Q: How does the starting design, a 92-residue minibinder, sit on its target, an anti-sigma regulatory factor from Mycobacteriaceae?

Target: MVSYLDDSARFSRMRVAADALSATQIRVEFGSWLQRHFTLSAERFSDLLLAVNEALANAAEFAYTGTPQGGTMDVNAAYDFDSDTLAVTVNDHGRWRVPEPPPVGTSPYSIRGRGIPLMRALADDATIDATPHGTHVTLTWTHLMQSSRSTA

Starting design: GPVTEDDKVAALRNLWYFKIALKEMKKRRKEAIAEGSPKAKIFKKNIKKTKKSIKETKELMASGPSKKEYQKKLKKATKTVDYLYEQLEKYS

A: All structures and binding effects here are computed, not measured. The binder lays its first helix along the target, with D6 and R13 forming salt bridges to target R27 and E54. Binder L12, W16, Y17 and I20 cover a largely hydrophobic surface that includes target L50, I111, L118 and L122. Binder E24 and, from helix 3, Y85 meet Y109 in a target loop.

Q: What does R13I do to this working design?

A: It is predicted to bind worse. Binder R13 pairs with target E54 and leans on L118, and isoleucine cannot supply the charge. The variant has no reliable pose, so its contacts are unknown.

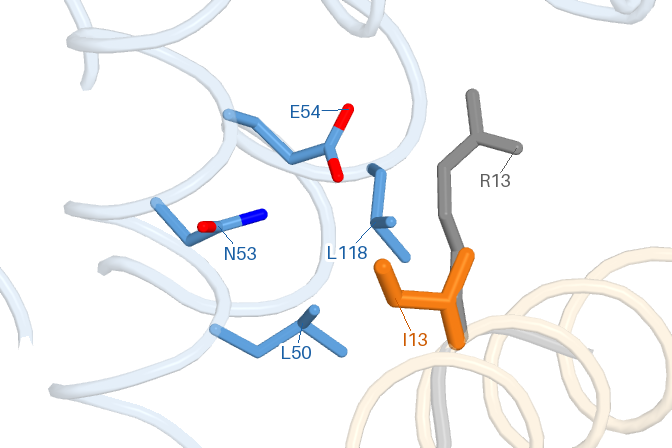
R13I laid onto the earlier pose, with the old side chain gray, the new one orange and target L50, N53, E54 and L118 blue. In every panel, a dashed line is a polar contact in that particular model; some don't hold up in repeat predictions, and the text doesn't count them.

Q: And R13M?

A: Predicted binding is worse again, with no dependable placement. Methionine is long and flexible like arginine but neutral, which suggests that the charge facing target E54 matters.

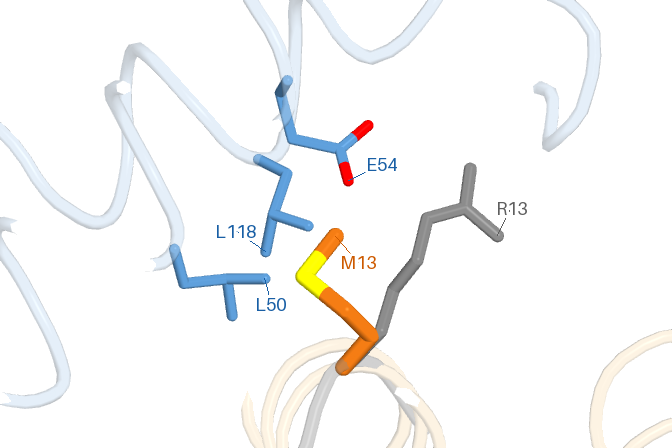
R13M laid onto the earlier pose, with target L50, E54 and L118.

Q: What about D6S together with R13N?

A: This design is expected to bind worse, and its pose is uncertain. Both side chains are polar, but neither can form the original salt bridges to target R27 and E54. Their separate effects cannot be told apart.

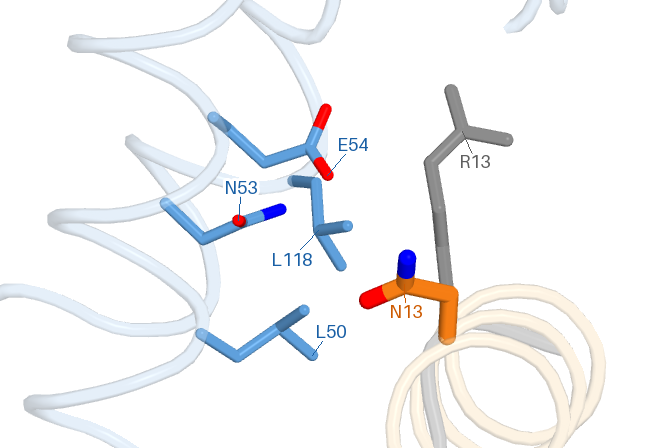
R13N laid onto the earlier pose, with target L50, N53, E54 and L118.

Q: How does Y85F fare, in helix 3?

A: Predicted binding is about the same. Without its hydroxyl, the ring moves from target Y109 to R114 as the pose shifts. Binder R13 gains target L50, while binder Y17 trades target I111 for R114 and a hydrogen bond to E54. The substitution is not kept.

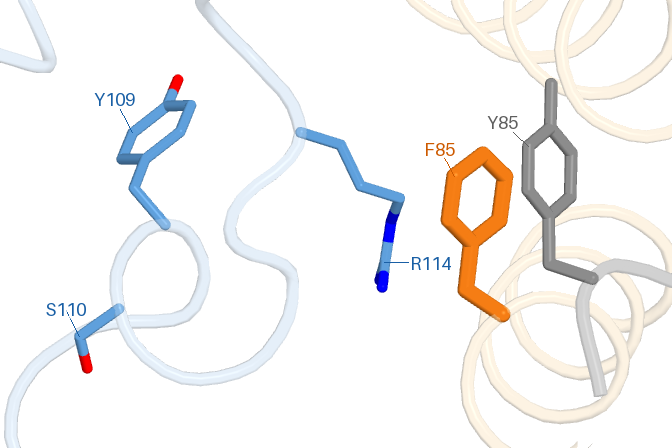
Y85F with target Y109, S110 and R114.

Q: And P65V with T78S?

A: The prediction is essentially unchanged, and neither is carried forward. Binder position 65 lies in a loop and 78 in helix 3, and neither steadily touches the target before or after.

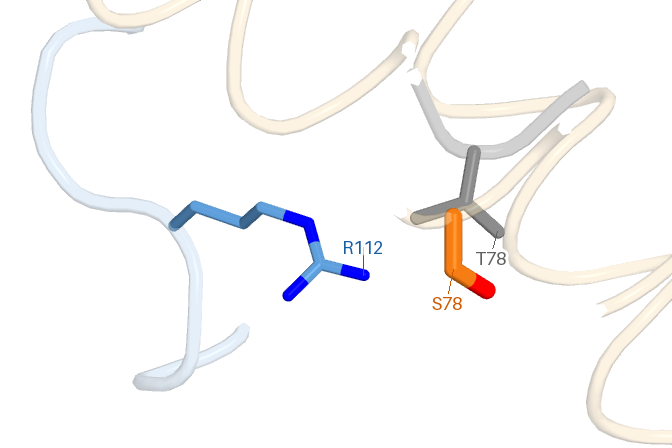
T78S with target R112.

Q: What happens with D82F?

A: It is predicted to bind worse. Binder D82, in helix 3, only grazes target I111, and the variant cannot be placed reliably. So light a contact does not explain the loss.

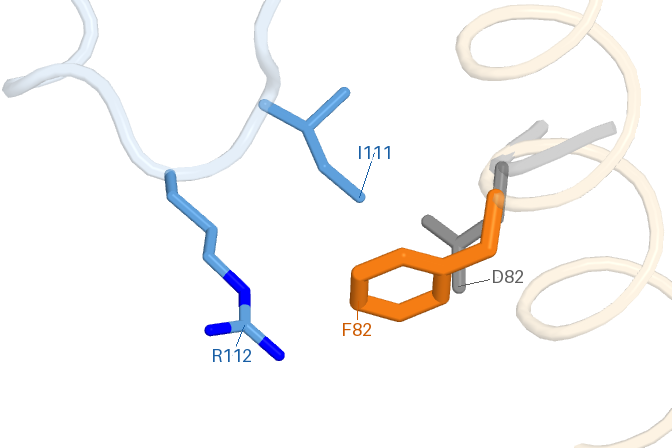
D82F with target I111 and R112.

Q: What about D6Y, near the start of helix 1?

A: Worse binding is predicted, with no settled pose. A bulky neutral ring replaces the carboxylate that pairs with target R27, and losing that salt bridge is the likely cost.

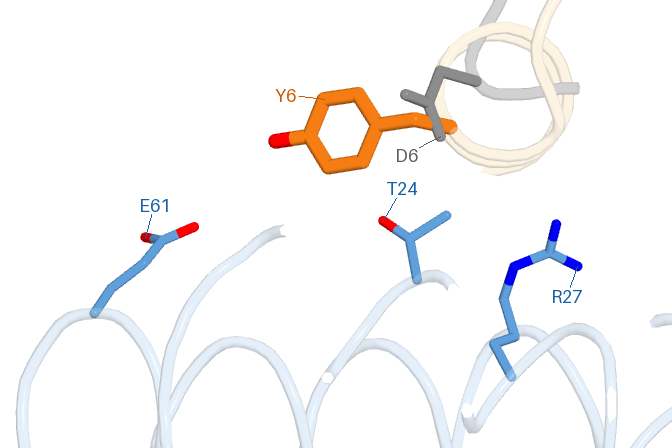
D6Y with target T24, R27 and E61.

Q: And D6L?

A: This too is expected to bind worse and lacks a trustworthy pose. Leucine is closer to aspartate in shape, so the missing charge opposite target R27 looks like the common cause.

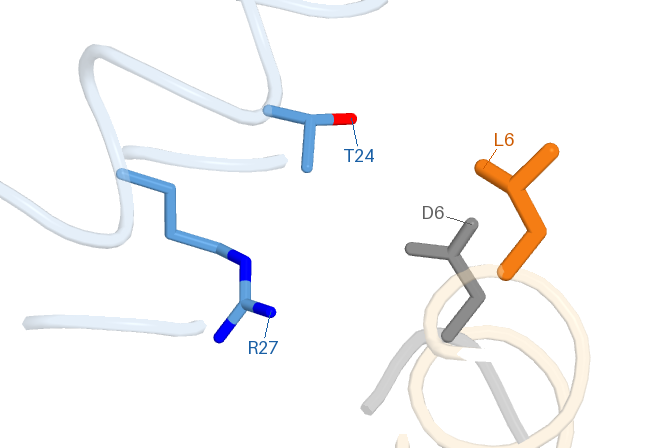
D6L with target T24 and R27.

Q: How do V81I and D82V do together?

A: The pair is predicted to bind worse, so the start remains the working design. Both original helix 3 residues just brush target I111. The more hydrophobic pair yields no clear pose, leaving the cause open.

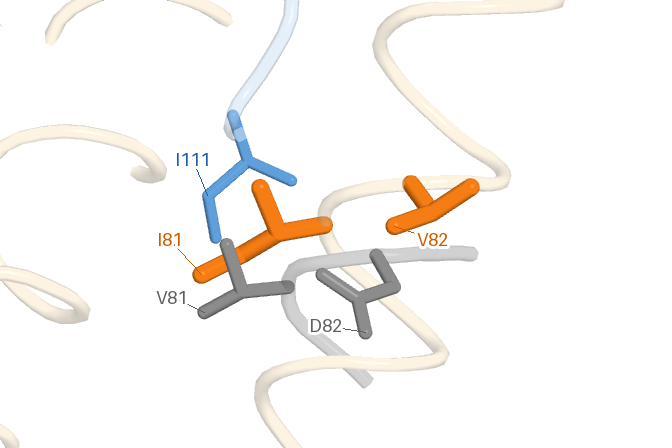
V81I and D82V with target I111.

Q: What about V9I with I20L?

A: This is predicted to bind far better and becomes the working design. Binder V9 only skims target R27, L50 and N53, whereas I9, one carbon larger, packs against them and L49. Farther along helix 1, L20 gives up I20's packing on target Y109, L118 and A121 for light contact with P117 and L118. Binder R13 also gains target L50, and binder Y17 loses target I111. Fuller packing at position 9 is a plausible reason, though this design does not separate the substitutions.

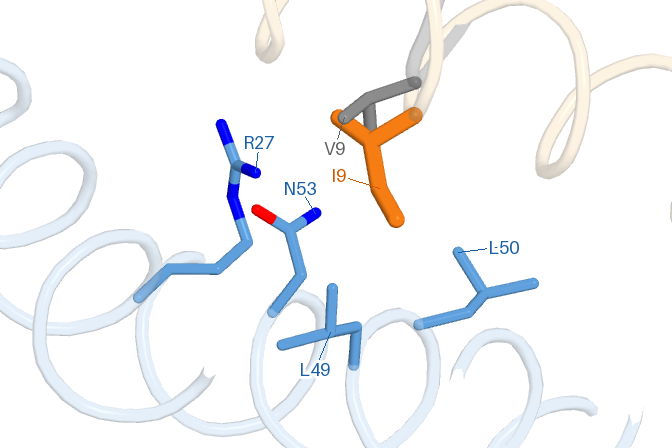
V9I with target R27, L49, L50 and N53.

Q: What does Y17L do on that background?

A: Predicted binding is better, and the substitution stays. Leucine, midway along helix 1, rests on target R114 and L118 as tyrosine does. Binder R13 and L20 now pack on target L118 too, perhaps because the smaller side chain lets them settle closer. In exchange, binder D6 loses a hydrogen bond to target T24, and binder I9 loses target L50 and N53.

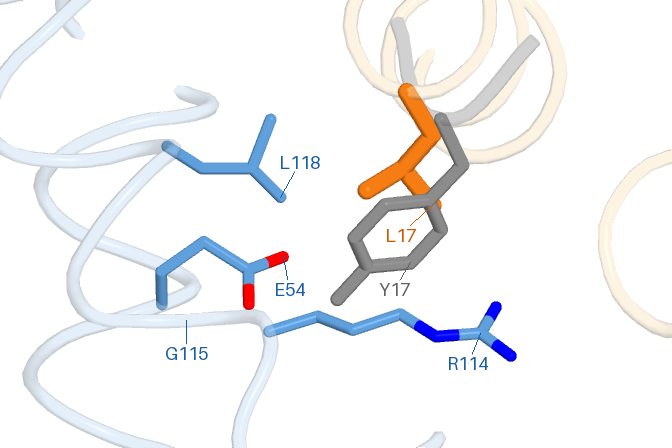
Y17L with target E54, R114, G115 and L118.

Q: And I9F?

A: It is expected to bind worse. Here binder I9 packs on target L49, while phenylalanine also reaches R27 and L50. The contacts alone do not explain the result, though the rigid ring may fit less comfortably.

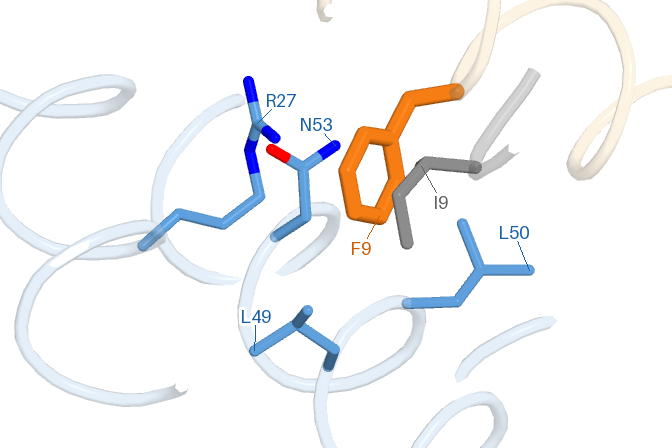
I9F with target R27, L49, L50 and N53.

Q: What about returning to valine with I9V?

A: The predictions have it binding worse. Valine touches target R27 but loses L49, probably for lack of reach. This supports a contribution from I9 itself, which stays.

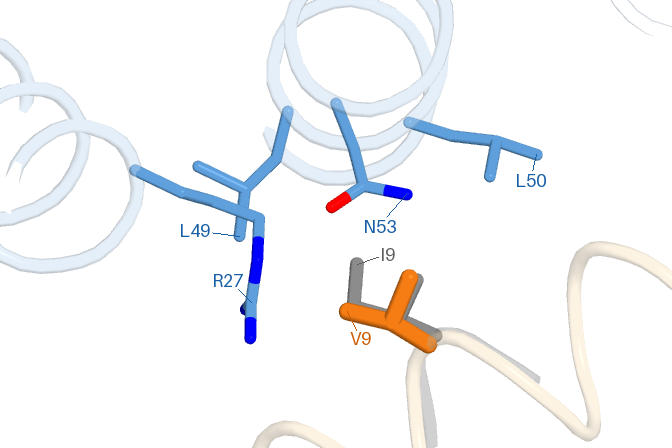
I9V with target R27, L49, L50 and N53.

Q: How does R28L fare, late in helix 1?

A: Predicted binding hardly moves, so R28 is retained. The arginine makes only glancing contact with target Y109, and leucine makes no lasting contact, so little seems to be at stake in this design.

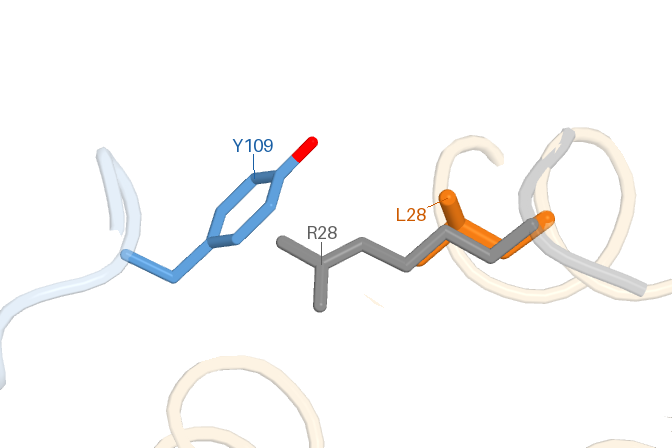
R28L with target Y109.

Q: And E5S, at the helix's other end?

A: It is predicted to bind better and joins the working design. Binder E5 scarcely meets target R27 despite their opposite charges, whereas serine hydrogen-bonds to it. Binder D6 regains its hydrogen bond to target T24, and binder I9 regains target L50 and N53. The short side chain may let this end of the helix seat more closely.

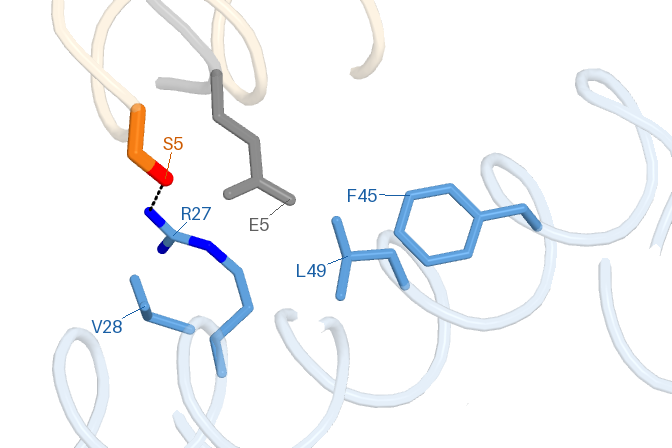
E5S with target R27, V28, F45 and L49.

Q: What does I9Q do?

A: Far worse binding is predicted. Binder I9 packs against target R27, L49, L50 and N53, but glutamine keeps only L50, and binder D6 loses its bond to target T24. A polar amide is probably costly to bury beside these leucines.

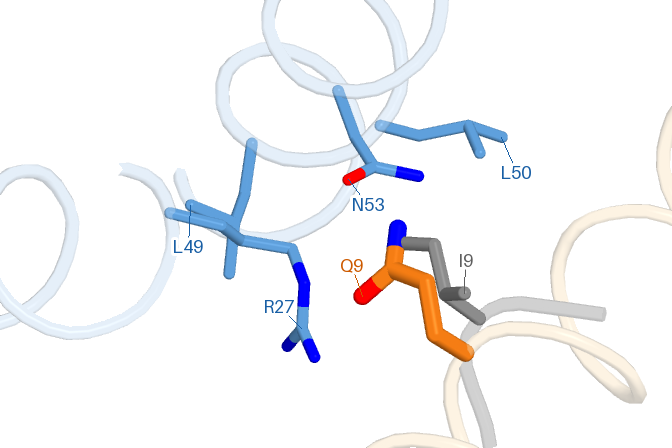
I9Q with target R27, L49, L50 and N53.

Q: What about E24D?

A: This is expected to bind better and is kept. In the working design, binder E24 no longer holds any steady target contact. Aspartate, one carbon shorter, packs on target Y109 and hydrogen-bonds to it, and binder R28 gains a hydrogen bond there too. The less flexible side chain may position its carboxylate better.

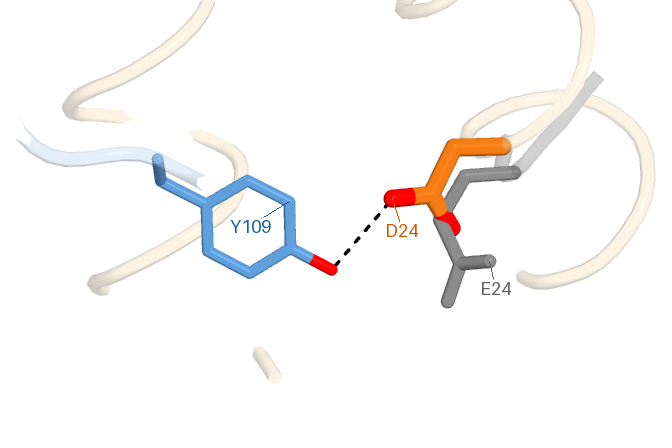
E24D with target Y109.

Q: And I9M?

A: It is predicted to bind worse, so isoleucine remains. Methionine meets the same target residues, R27, L49, L50 and N53, and binder W16 even gains packing and a hydrogen bond with target D47. The contacts do not account for the loss, though a flexible chain may cost more to hold in place.

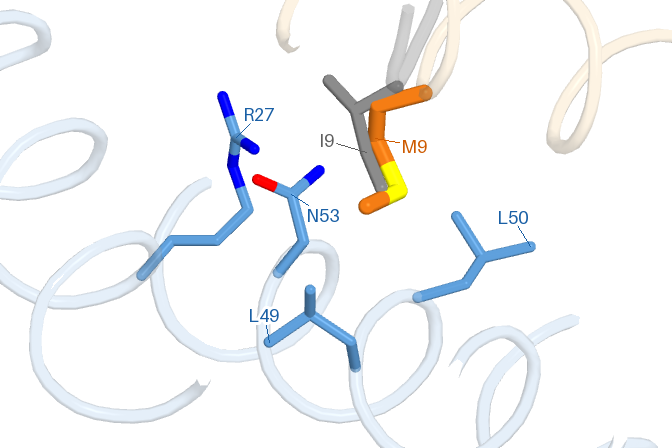
I9M with target R27, L49, L50 and N53.

Q: Which design comes out best overall?

A: The one carrying E5S, V9I, Y17L, I20L and E24D. It is predicted to bind far better than the start, with a confidently modelled interface.

Final design: GPVTSDDKIAALRNLWLFKLALKDMKKRRKEAIAEGSPKAKIFKKNIKKTKKSIKETKELMASGPSKKEYQKKLKKATKTVDYLYEQLEKYS

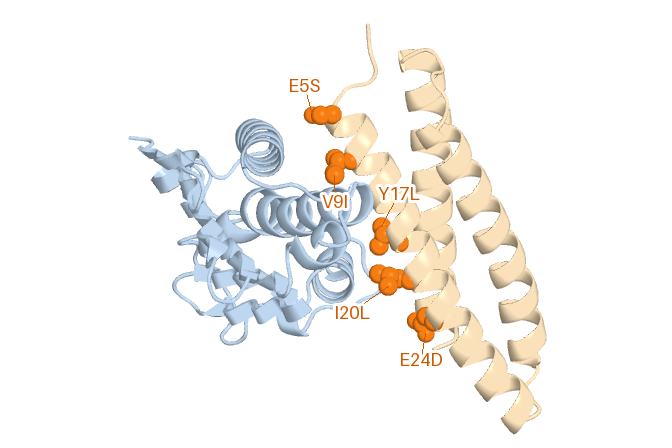
The final complex, with the target pale blue, the binder pale orange and side chains that differ from the start as orange spheres.

Q: So what does this target want from a binder?

A: The predictions favor a helix with a hydrophobic face and polar anchors. Isoleucine suits binder position 9, against target L49 and L50. Binder L12, W16, L17 and L20 cover the surface around target L50 and L118, with leucine preferred to tyrosine at 17. The benefit of L20 alone is untested.

The favored anchors are an acid at binder position 6 for target R27 and arginine at 13 for target E54. Short polar side chains suit the ends, with binder S5 bonding to target R27 and binder D24, joined by R28, to target Y109. From helix 3, binder D82 pairs with target R114, while binder Y85, L88 and E89 gather around target Y109.

The predictions argue against removing the charge at binder positions 6 or 13, against the hydrophobic replacements tried at 81 and 82, and against a smaller, aromatic, polar or more flexible side chain at 9.